Mutating a nanobody against a Rhodobacterales c-type cytochrome

Target cytochrome: MLRAASLLFVSFAVTPAWATENGLGQGIFNTNCIICHGETGAGDDETPDIRGIPLGALRRALHGFDKMPEFALDDDAVAALHAYLRSLDPES

Starting nanobody (VHH): DVQLQESGGGSVQAGGSLTLSCTASGLTSSNYLTGWYRQAPGKERELIATILSAGSKKYKDSVQGRFIITRDNTGDNTKSTVTLQMNRLKPEDTAVYYCNTRDGYTRKRTWGQGTRVTVSS

The predicted pose of the binder on its target:
Amino acid sequence: MLRAASLLFVSFAVTPAWATENGLGQGIFNTNCIICHGETGAGDDETPDIRGIPLGALRRALHGFDKMPEFALDDDAVAALHAYLRSLDPES
Amino acid sequence: DVQLQESGGGSVQAGGSLTLSCTASGLTSSNYLTGWYRQAPGKERELIATILSAGSKKYKDSVQGRFIITRDNTGDNTKSTVTLQMNRLKPEDTAVYYCNTRDGYTRKRTWGQGTRVTVSS
């Protein structure tokens, strides 16, 4: 009988999950964000730079505040958008 | 290609209402944003109302509370109608009104040919 202590340490290969979600994230950006935050997400004098925004800050912003409307995006859509915005960060 | 057709423009007295429509055809998906722009004589074209693909809406301050943008899909991803209900119209709302779409995949923007709104005092 094999030993019961066969709990192998599963190494999760870091796959570029953002690469598989970039199509969805890019589509969301292009139809919800780009008109205010610009082609690169860098914003302008009136609209903040959102390139590389932390996930918690993104989630809070998507609930709406001041001039930014609320967005009804599910968790998978938010994750895809976050990955896309991180890919736009010039320091990443 | 996407094609846009605006309608509903015309002349109205101050305080009146008009409803503009923008029918988009040739859409390849529901992943579009739609904006209403206007250009008054001697002024630059300005964005006044947007309905985003997620359904969120944004208005320029000068029309907030008076204009309502809505989207009606026919259940067909190739066609969309966006309306702009304009209430309590003022002479400064006189302009040519344009609709515009942006494709989520190609980023291509498509403009309608415009519909004229005249508000007389």

The site consists of helical target residues G23, Q26, G27, N30, T31, N32, I34, I35 and C36, plus loop residues E39, P69, E70, F71 and L73. The nanobody's CDR1 starts out against G27, T31 and I35, its CDR2 spans T31, N32 and the P69–F71 loop, and its CDR3 faces N30, I34 and E39. Numbering runs sequentially along each chain, with no antibody scheme.

All structures and binding effects here are computed, not measured. Mutations are always in the nanobody, and each candidate is built from and compared with the parent sequence, meaning the best design so far.

1. Predicted binding with A54L and R107Y holds about level. In CDR2, L54 keeps alanine's backbone hydrogen bond to target N32 and adds side-chain contact with N32, F71 and L73. In CDR3, Y107 trades arginine's salt bridge to target E39, hydrogen bonds to N30 and Y84, and I34 contact for a hydrogen bond to Q26, while still lying against N30. Gain and loss may cancel, and the parent sequence stays.

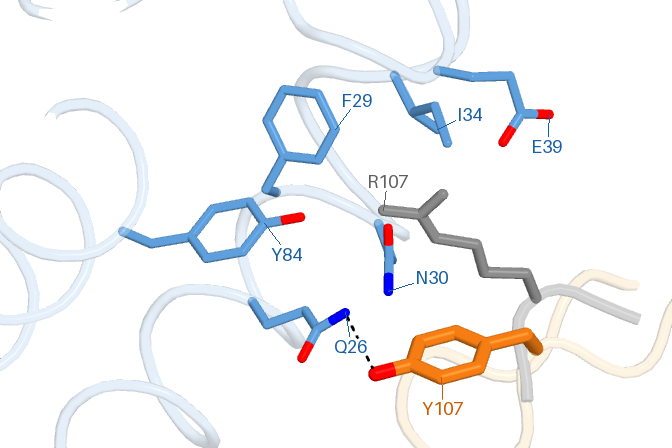
R107Y beside target Q26, N30 and E39, with the old side chain gray, the new one orange and target residues blue. Here and below, any dashes link polar atoms that lie close in one sampled model; only those that persist from model to model count as bonds in the text.

2. With G104T and R107Q, both in CDR3, predicted affinity seems lower than the parent sequence's. No reliable complex emerges, so the new contacts are unknown. G104 hydrogen-bonds to target N30 through its backbone, where a branched threonine may not fit, and glutamine cannot replace the salt bridge to E39. Neither is kept.

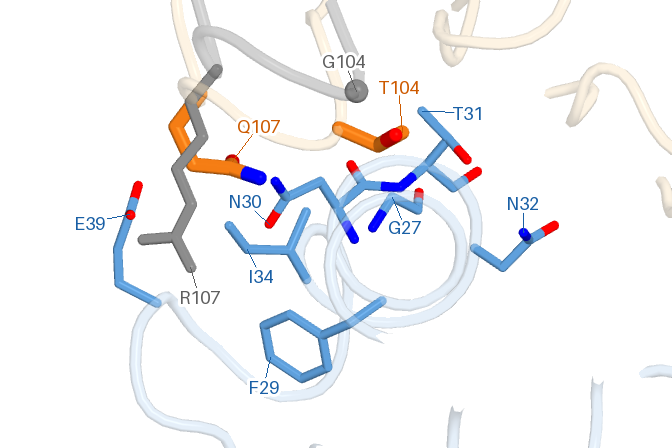
G104T and R107Q laid onto the earlier design's pose, near target N30, T31 and E39.

3. S53T with R107L comes out as a possible no-op for predicted affinity. T53 in CDR2 retains most of serine's hydrogen bonding to target T31 and N32, while L107 rests on N30 and I34 without arginine's polar bonds. Nanobody Y105 gains target G27, but N31 loses G27 and T31, and S56 loses F71. The parent sequence stays, though the salt bridge from 107 looks dispensable.

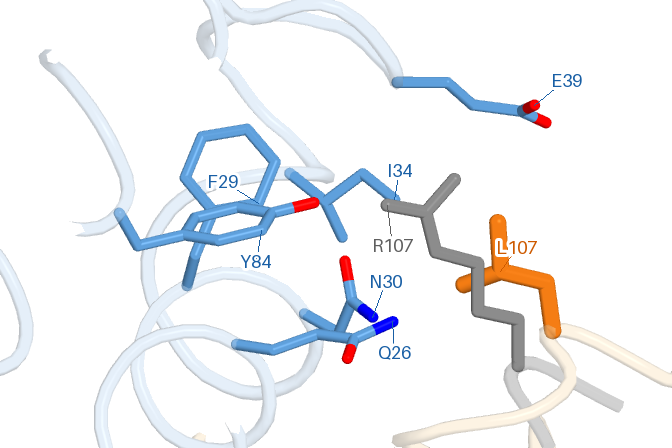
R107L with target N30, I34, E39 and Y84.

4. Binding with L33R and A54D is predicted to worsen, and the complex cannot be modelled with confidence. L33 in CDR1 sits on target T31 and I35, and position 54 lies near F71 and L73. A charge could be awkward in either spot, so I can't separate the two. Both are dropped.

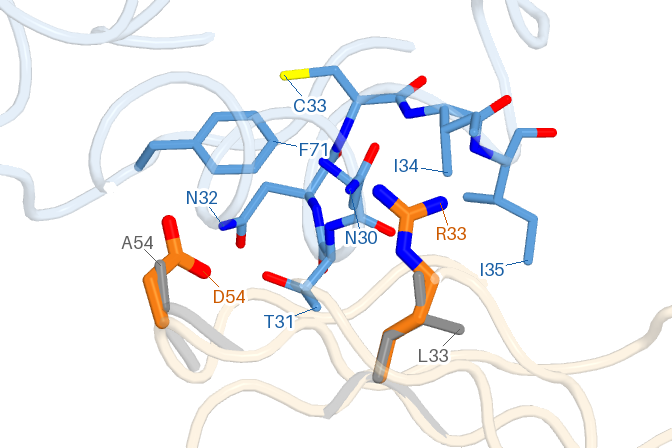
L33R and A54D overlaid on the earlier pose, with target T31, N32, I35 and F71.

5. The A54T, K108E candidate appears to have lower computed affinity and settles into no dependable pose. Threonine branches right beside the backbone that bonds to target N32, which might disturb it. K108 in CDR3 has no steady target contact, so any effect of reversing its charge is unexplained by the contacts. The parent sequence is unchanged.

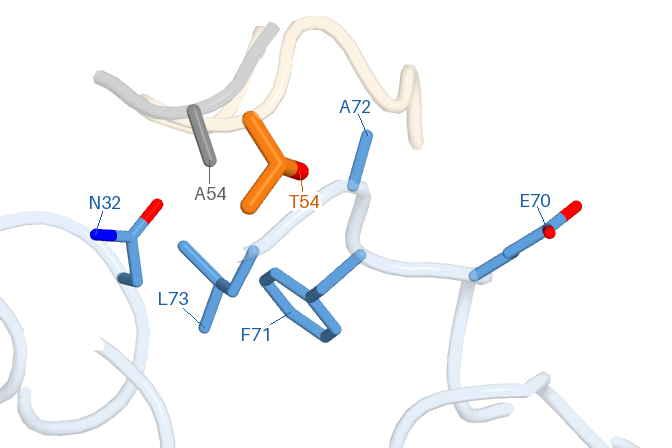
A54T placed on the earlier pose, near target N32, F71 and L73.

6. N31Y with S56V registers as a possible gain in predicted affinity. In CDR1, Y31 gives up asparagine's hydrogen bond to target T31 and spreads over L24, G27 and I28. In CDR2, V56 loses serine's bond to the E70 backbone but stays on P69 and F71, nonpolar neighbours that should suit valine. Nanobody Y105 picks up target G23 and G27, while L47, S53 and R102 shed some packing. More buried hydrophobic surface may explain the gain, and this becomes the parent sequence.

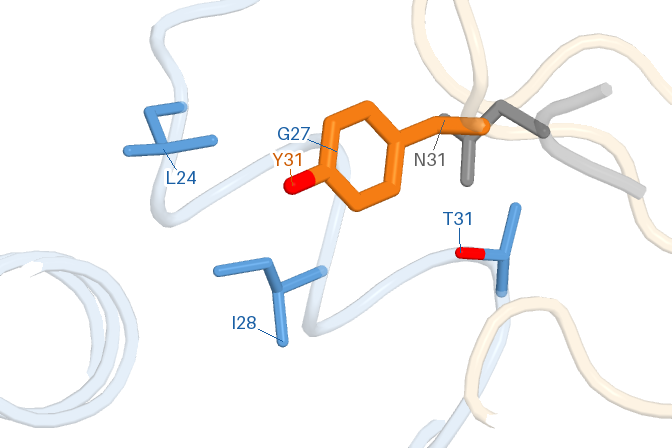
N31Y against target L24, G27, I28 and T31.

7. Modelled binding with A54L and R107N improves. L54 again extends from its backbone bond with target N32 to cover N32, F71 and L73. N107 only grazes N30, I34 and E39, giving up arginine's hydrogen bond and salt bridge, and nanobody Y105 leaves G27. Leucine's hydrophobic fit is the visible gain, but it brought no net benefit in candidate 1, so its partner or the new background may matter. Both mutations are carried forward.

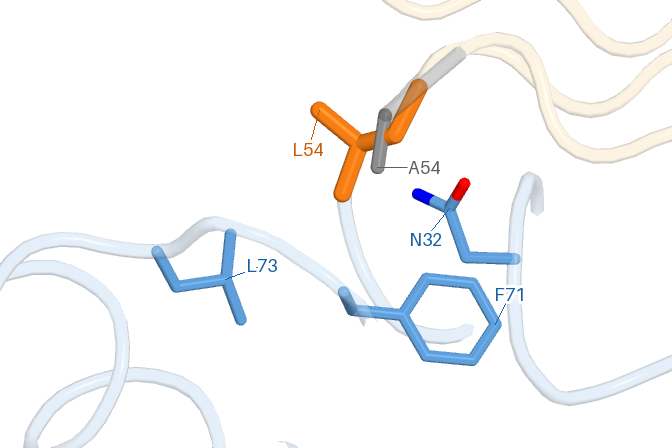
A54L with target N32, F71 and L73.

8. With L33R and N107R, affinity looks far lower in the prediction. R107 recovers its bonds to target N30 and E39, and nanobody Y105 returns to G27, but R33 loses leucine's contact with I35 and keeps only T31. Since R33 also appeared in candidate 4, I suspect its long, positive side chain, although it is never tested alone. Neither is kept.

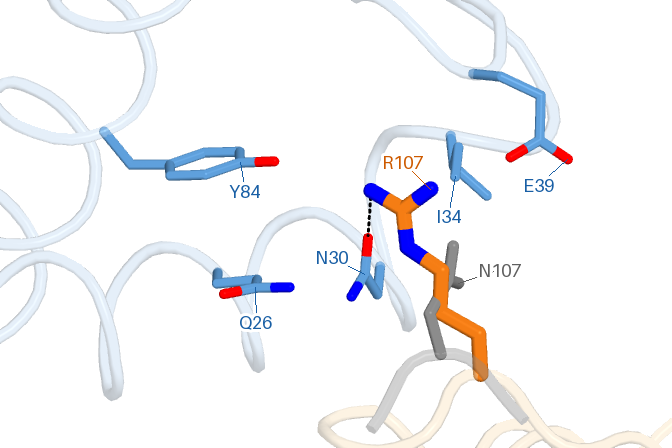
N107R near target N30, I34 and E39.

9. Y31W with G104A signals a possible loss of predicted affinity. W31 still covers target L24 and I28 but no longer G27. A104 now touches G27 and keeps the backbone bond to N30, and framework L47 regains I35. The contacts give no clear cause, though even a methyl at 104 might crowd the helix. The parent sequence stands.

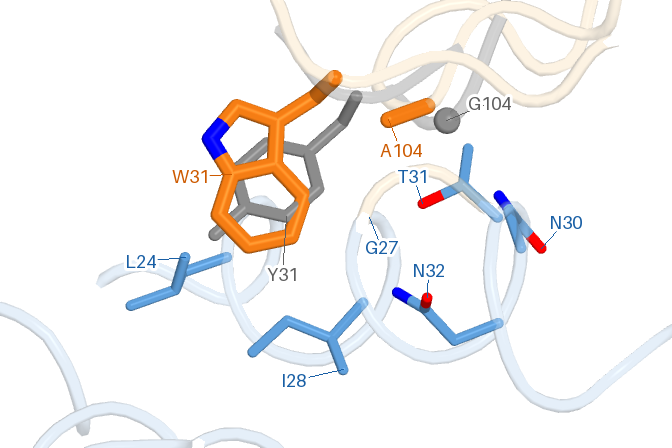
Y31W and G104A beside target L24, G27, I28 and N30.

10. Predicted binding with S53T and G104E worsens sharply, leaving no trustworthy pose. S53 anchors target T31 and N32, but threonine was tolerated there in candidate 3. That points toward glutamate, which adds bulk and charge where glycine's backbone meets N30. Both are discarded.

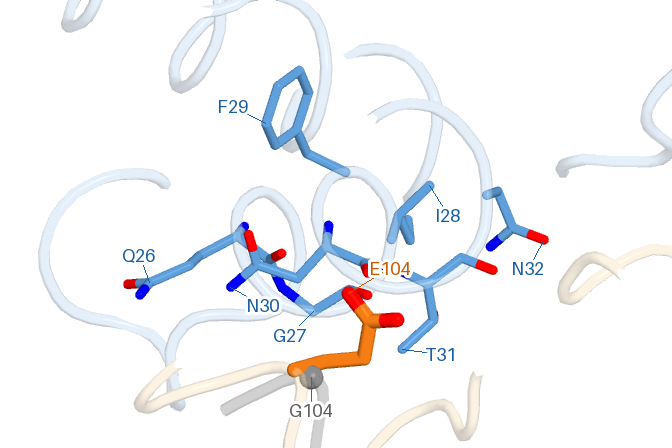
G104E superposed on the earlier pose, with target G27, N30 and T31.

11. The Y31D, N107E candidate seems to have much lower predicted affinity. D31 abandons tyrosine's patch on target L24, G27 and I28 and only brushes T31. E107 hydrogen-bonds to N30 but brings a negative charge near target E39, plausibly a repulsive pairing. New contacts from nanobody L47 to I35 and Y105 to G27 don't compensate, and the parent sequence stays.

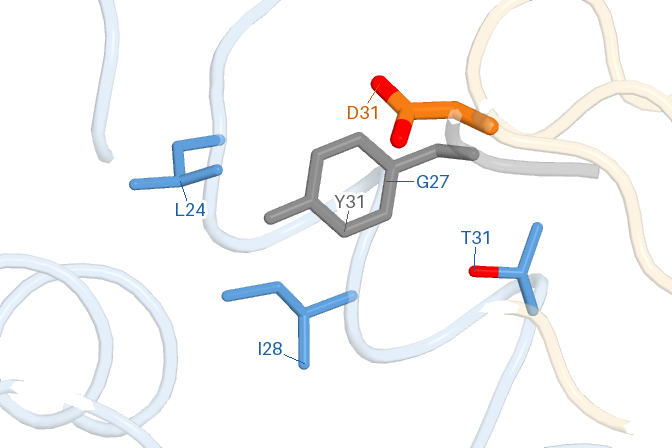
Y31D with target L24, G27, I28 and T31.

12. L52V with S53K raises a flag for a large predicted affinity loss, with no credible docked arrangement. In CDR2, valine may be too short to reach target N32 and F71 as leucine does. Lysine lacks the compact hydroxyl that serine offers T31 and N32. Neither is carried forward.

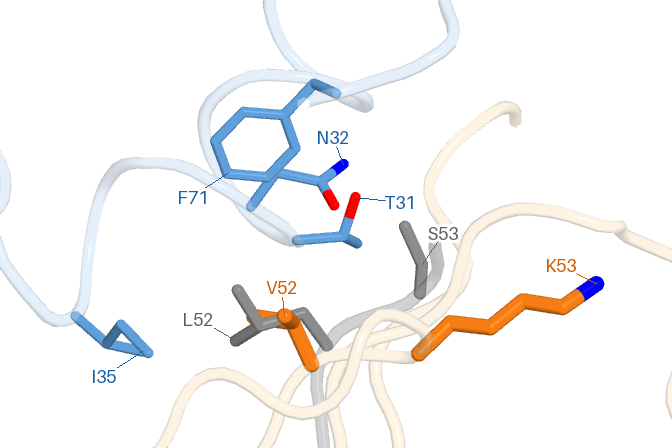
L52V and S53K near target T31, N32 and F71.

13. Binding with Y31N and L33E is predicted to improve. N31 exchanges tyrosine's hydrophobic contacts for hydrogen bonds to target T31 and the G27 backbone. E33 stays on T31 and lets go of I35, which framework L47 picks up. Nanobody N107 now lies against N30 and hydrogen-bonds to E39, while L54 loses F71 and Y105 loses G23. Better-placed polar bonds may be responsible, since glutamate shows no charged partner on the target. Leucine is evidently not essential at 33, and this is the new parent sequence.

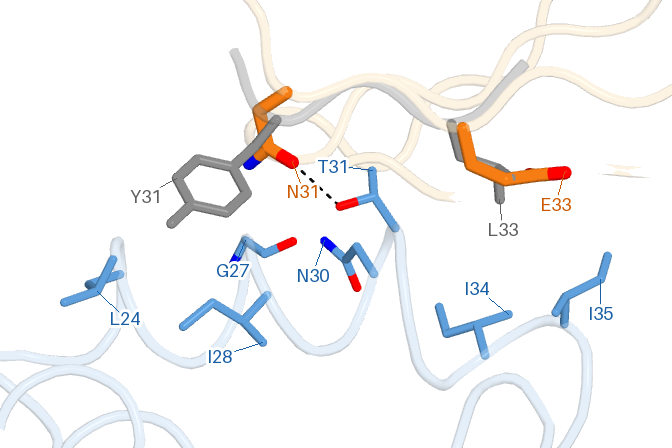
Y31N and L33E with target G27, T31 and I35.

14. With L52Y and R102K, computed affinity appears far lower and the pose is unresolved. Tyrosine may overfill leucine's place against target N32 and F71. In CDR3, R102 lies along N30 and I34 and forms a salt bridge with E39; lysine keeps the charge but has less reach and no flat guanidinium group. The parent sequence is retained.

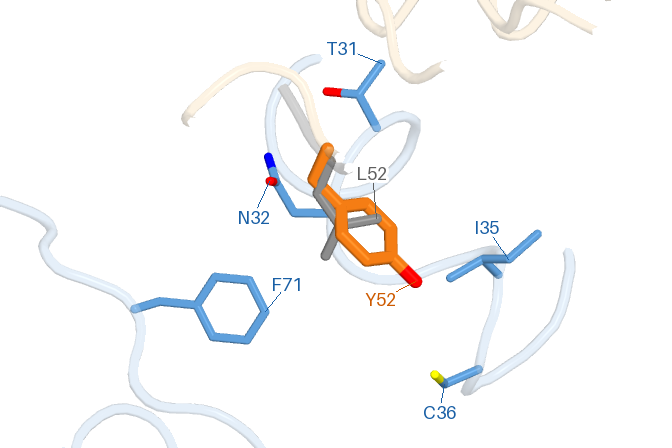
L52Y laid over the earlier pose, beside target N32, I35 and F71.

15. L54P with Y105F is flagged as a probable large drop in predicted affinity, and no convincing complex forms. Proline has no backbone NH and restricts the loop, so it could disrupt the bond to target N32 as well as leucine's contact with L73. Y105 in CDR3 only skims G23, making its hydroxyl the less obvious suspect. Both are dropped.

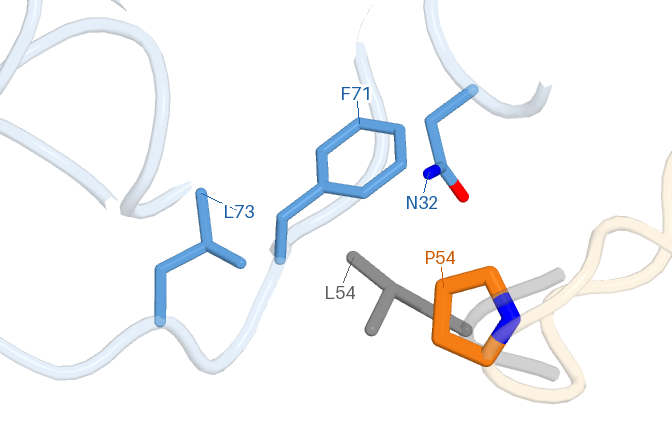
L54P set on the earlier pose, with target N32, F71 and L73.

16. Modelled binding with N31A and T50L gets much worse. A31 loses the hydrogen bonds to target G27 and T31 and hardly reaches the surface. L50 in CDR2 makes fuller contact with I35 than threonine did, but that either fails to compensate or adds strain. The parent sequence stays.

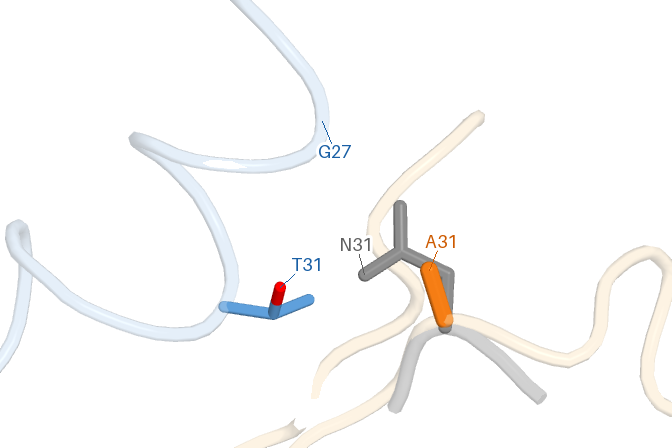
N31A next to target G27 and T31.

17. The D103L, G104T candidate seems far weaker in predicted affinity and has no reliable pose. D103 in CDR3 only lightly touches target T31, though it may help shape the loop. Threonine again replaces the glycine that bonds to N30, and every candidate with a side chain there has fared worse, always alongside another mutation. Neither is kept.

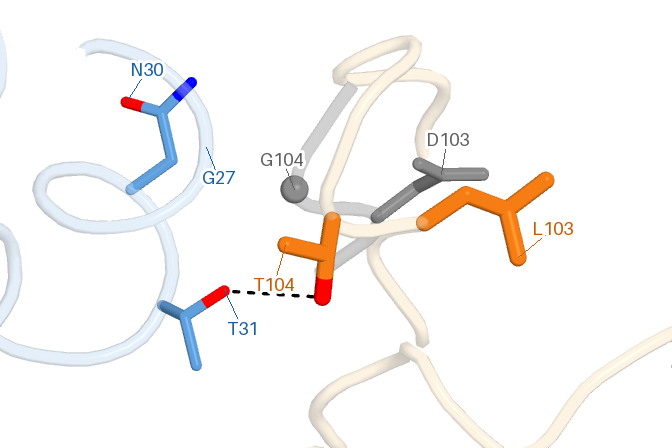
D103L and G104T near target G27, N30 and T31.

The best design overall is candidate 13, which differs from the start by L33E, A54L, S56V and R107N. Its predicted binding is far better than the starting nanobody's, and its interface is modelled with confidence.

Final nanobody: DVQLQESGGGSVQAGGSLTLSCTASGLTSSNYETGWYRQAPGKERELIATILSLGVKKYKDSVQGRFIITRDNTGDNTKSTVTLQMNRLKPEDTAVYYCNTRDGYTNKRTWGQGTRVTVSS

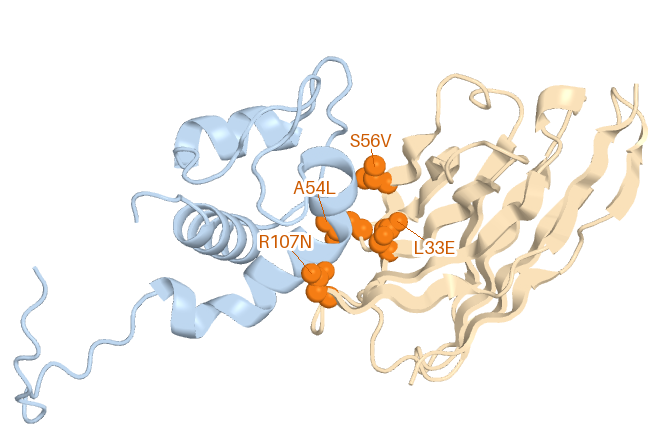
The whole final complex, with the target pale blue, the nanobody pale orange and side chains that differ from the start as orange spheres.

For this target, the predictions favor close hydrogen bonding along N30, T31 and N32, flanked by moderate hydrophobic contacts. On the nanobody, that means a small hydroxyl residue at 53, glycine at 104, and asparagine at 31, where tyrosine offers a hydrophobic alternative. They favor L52, L54 and V56 across the target's P69, F71 and L73 patch, L47 on I35, and E33 on T31. Facing target E39, they favor keeping R102, with neutral asparagine at 107.

The modelled results argue against any side chain at 104, arginine at 33, alanine or aspartate at 31, resizing L52, lysine at 53 or 102, aspartate, threonine or proline at 54, and glutamate at 107. Every mutation came paired with another, so these single-position preferences remain inferences.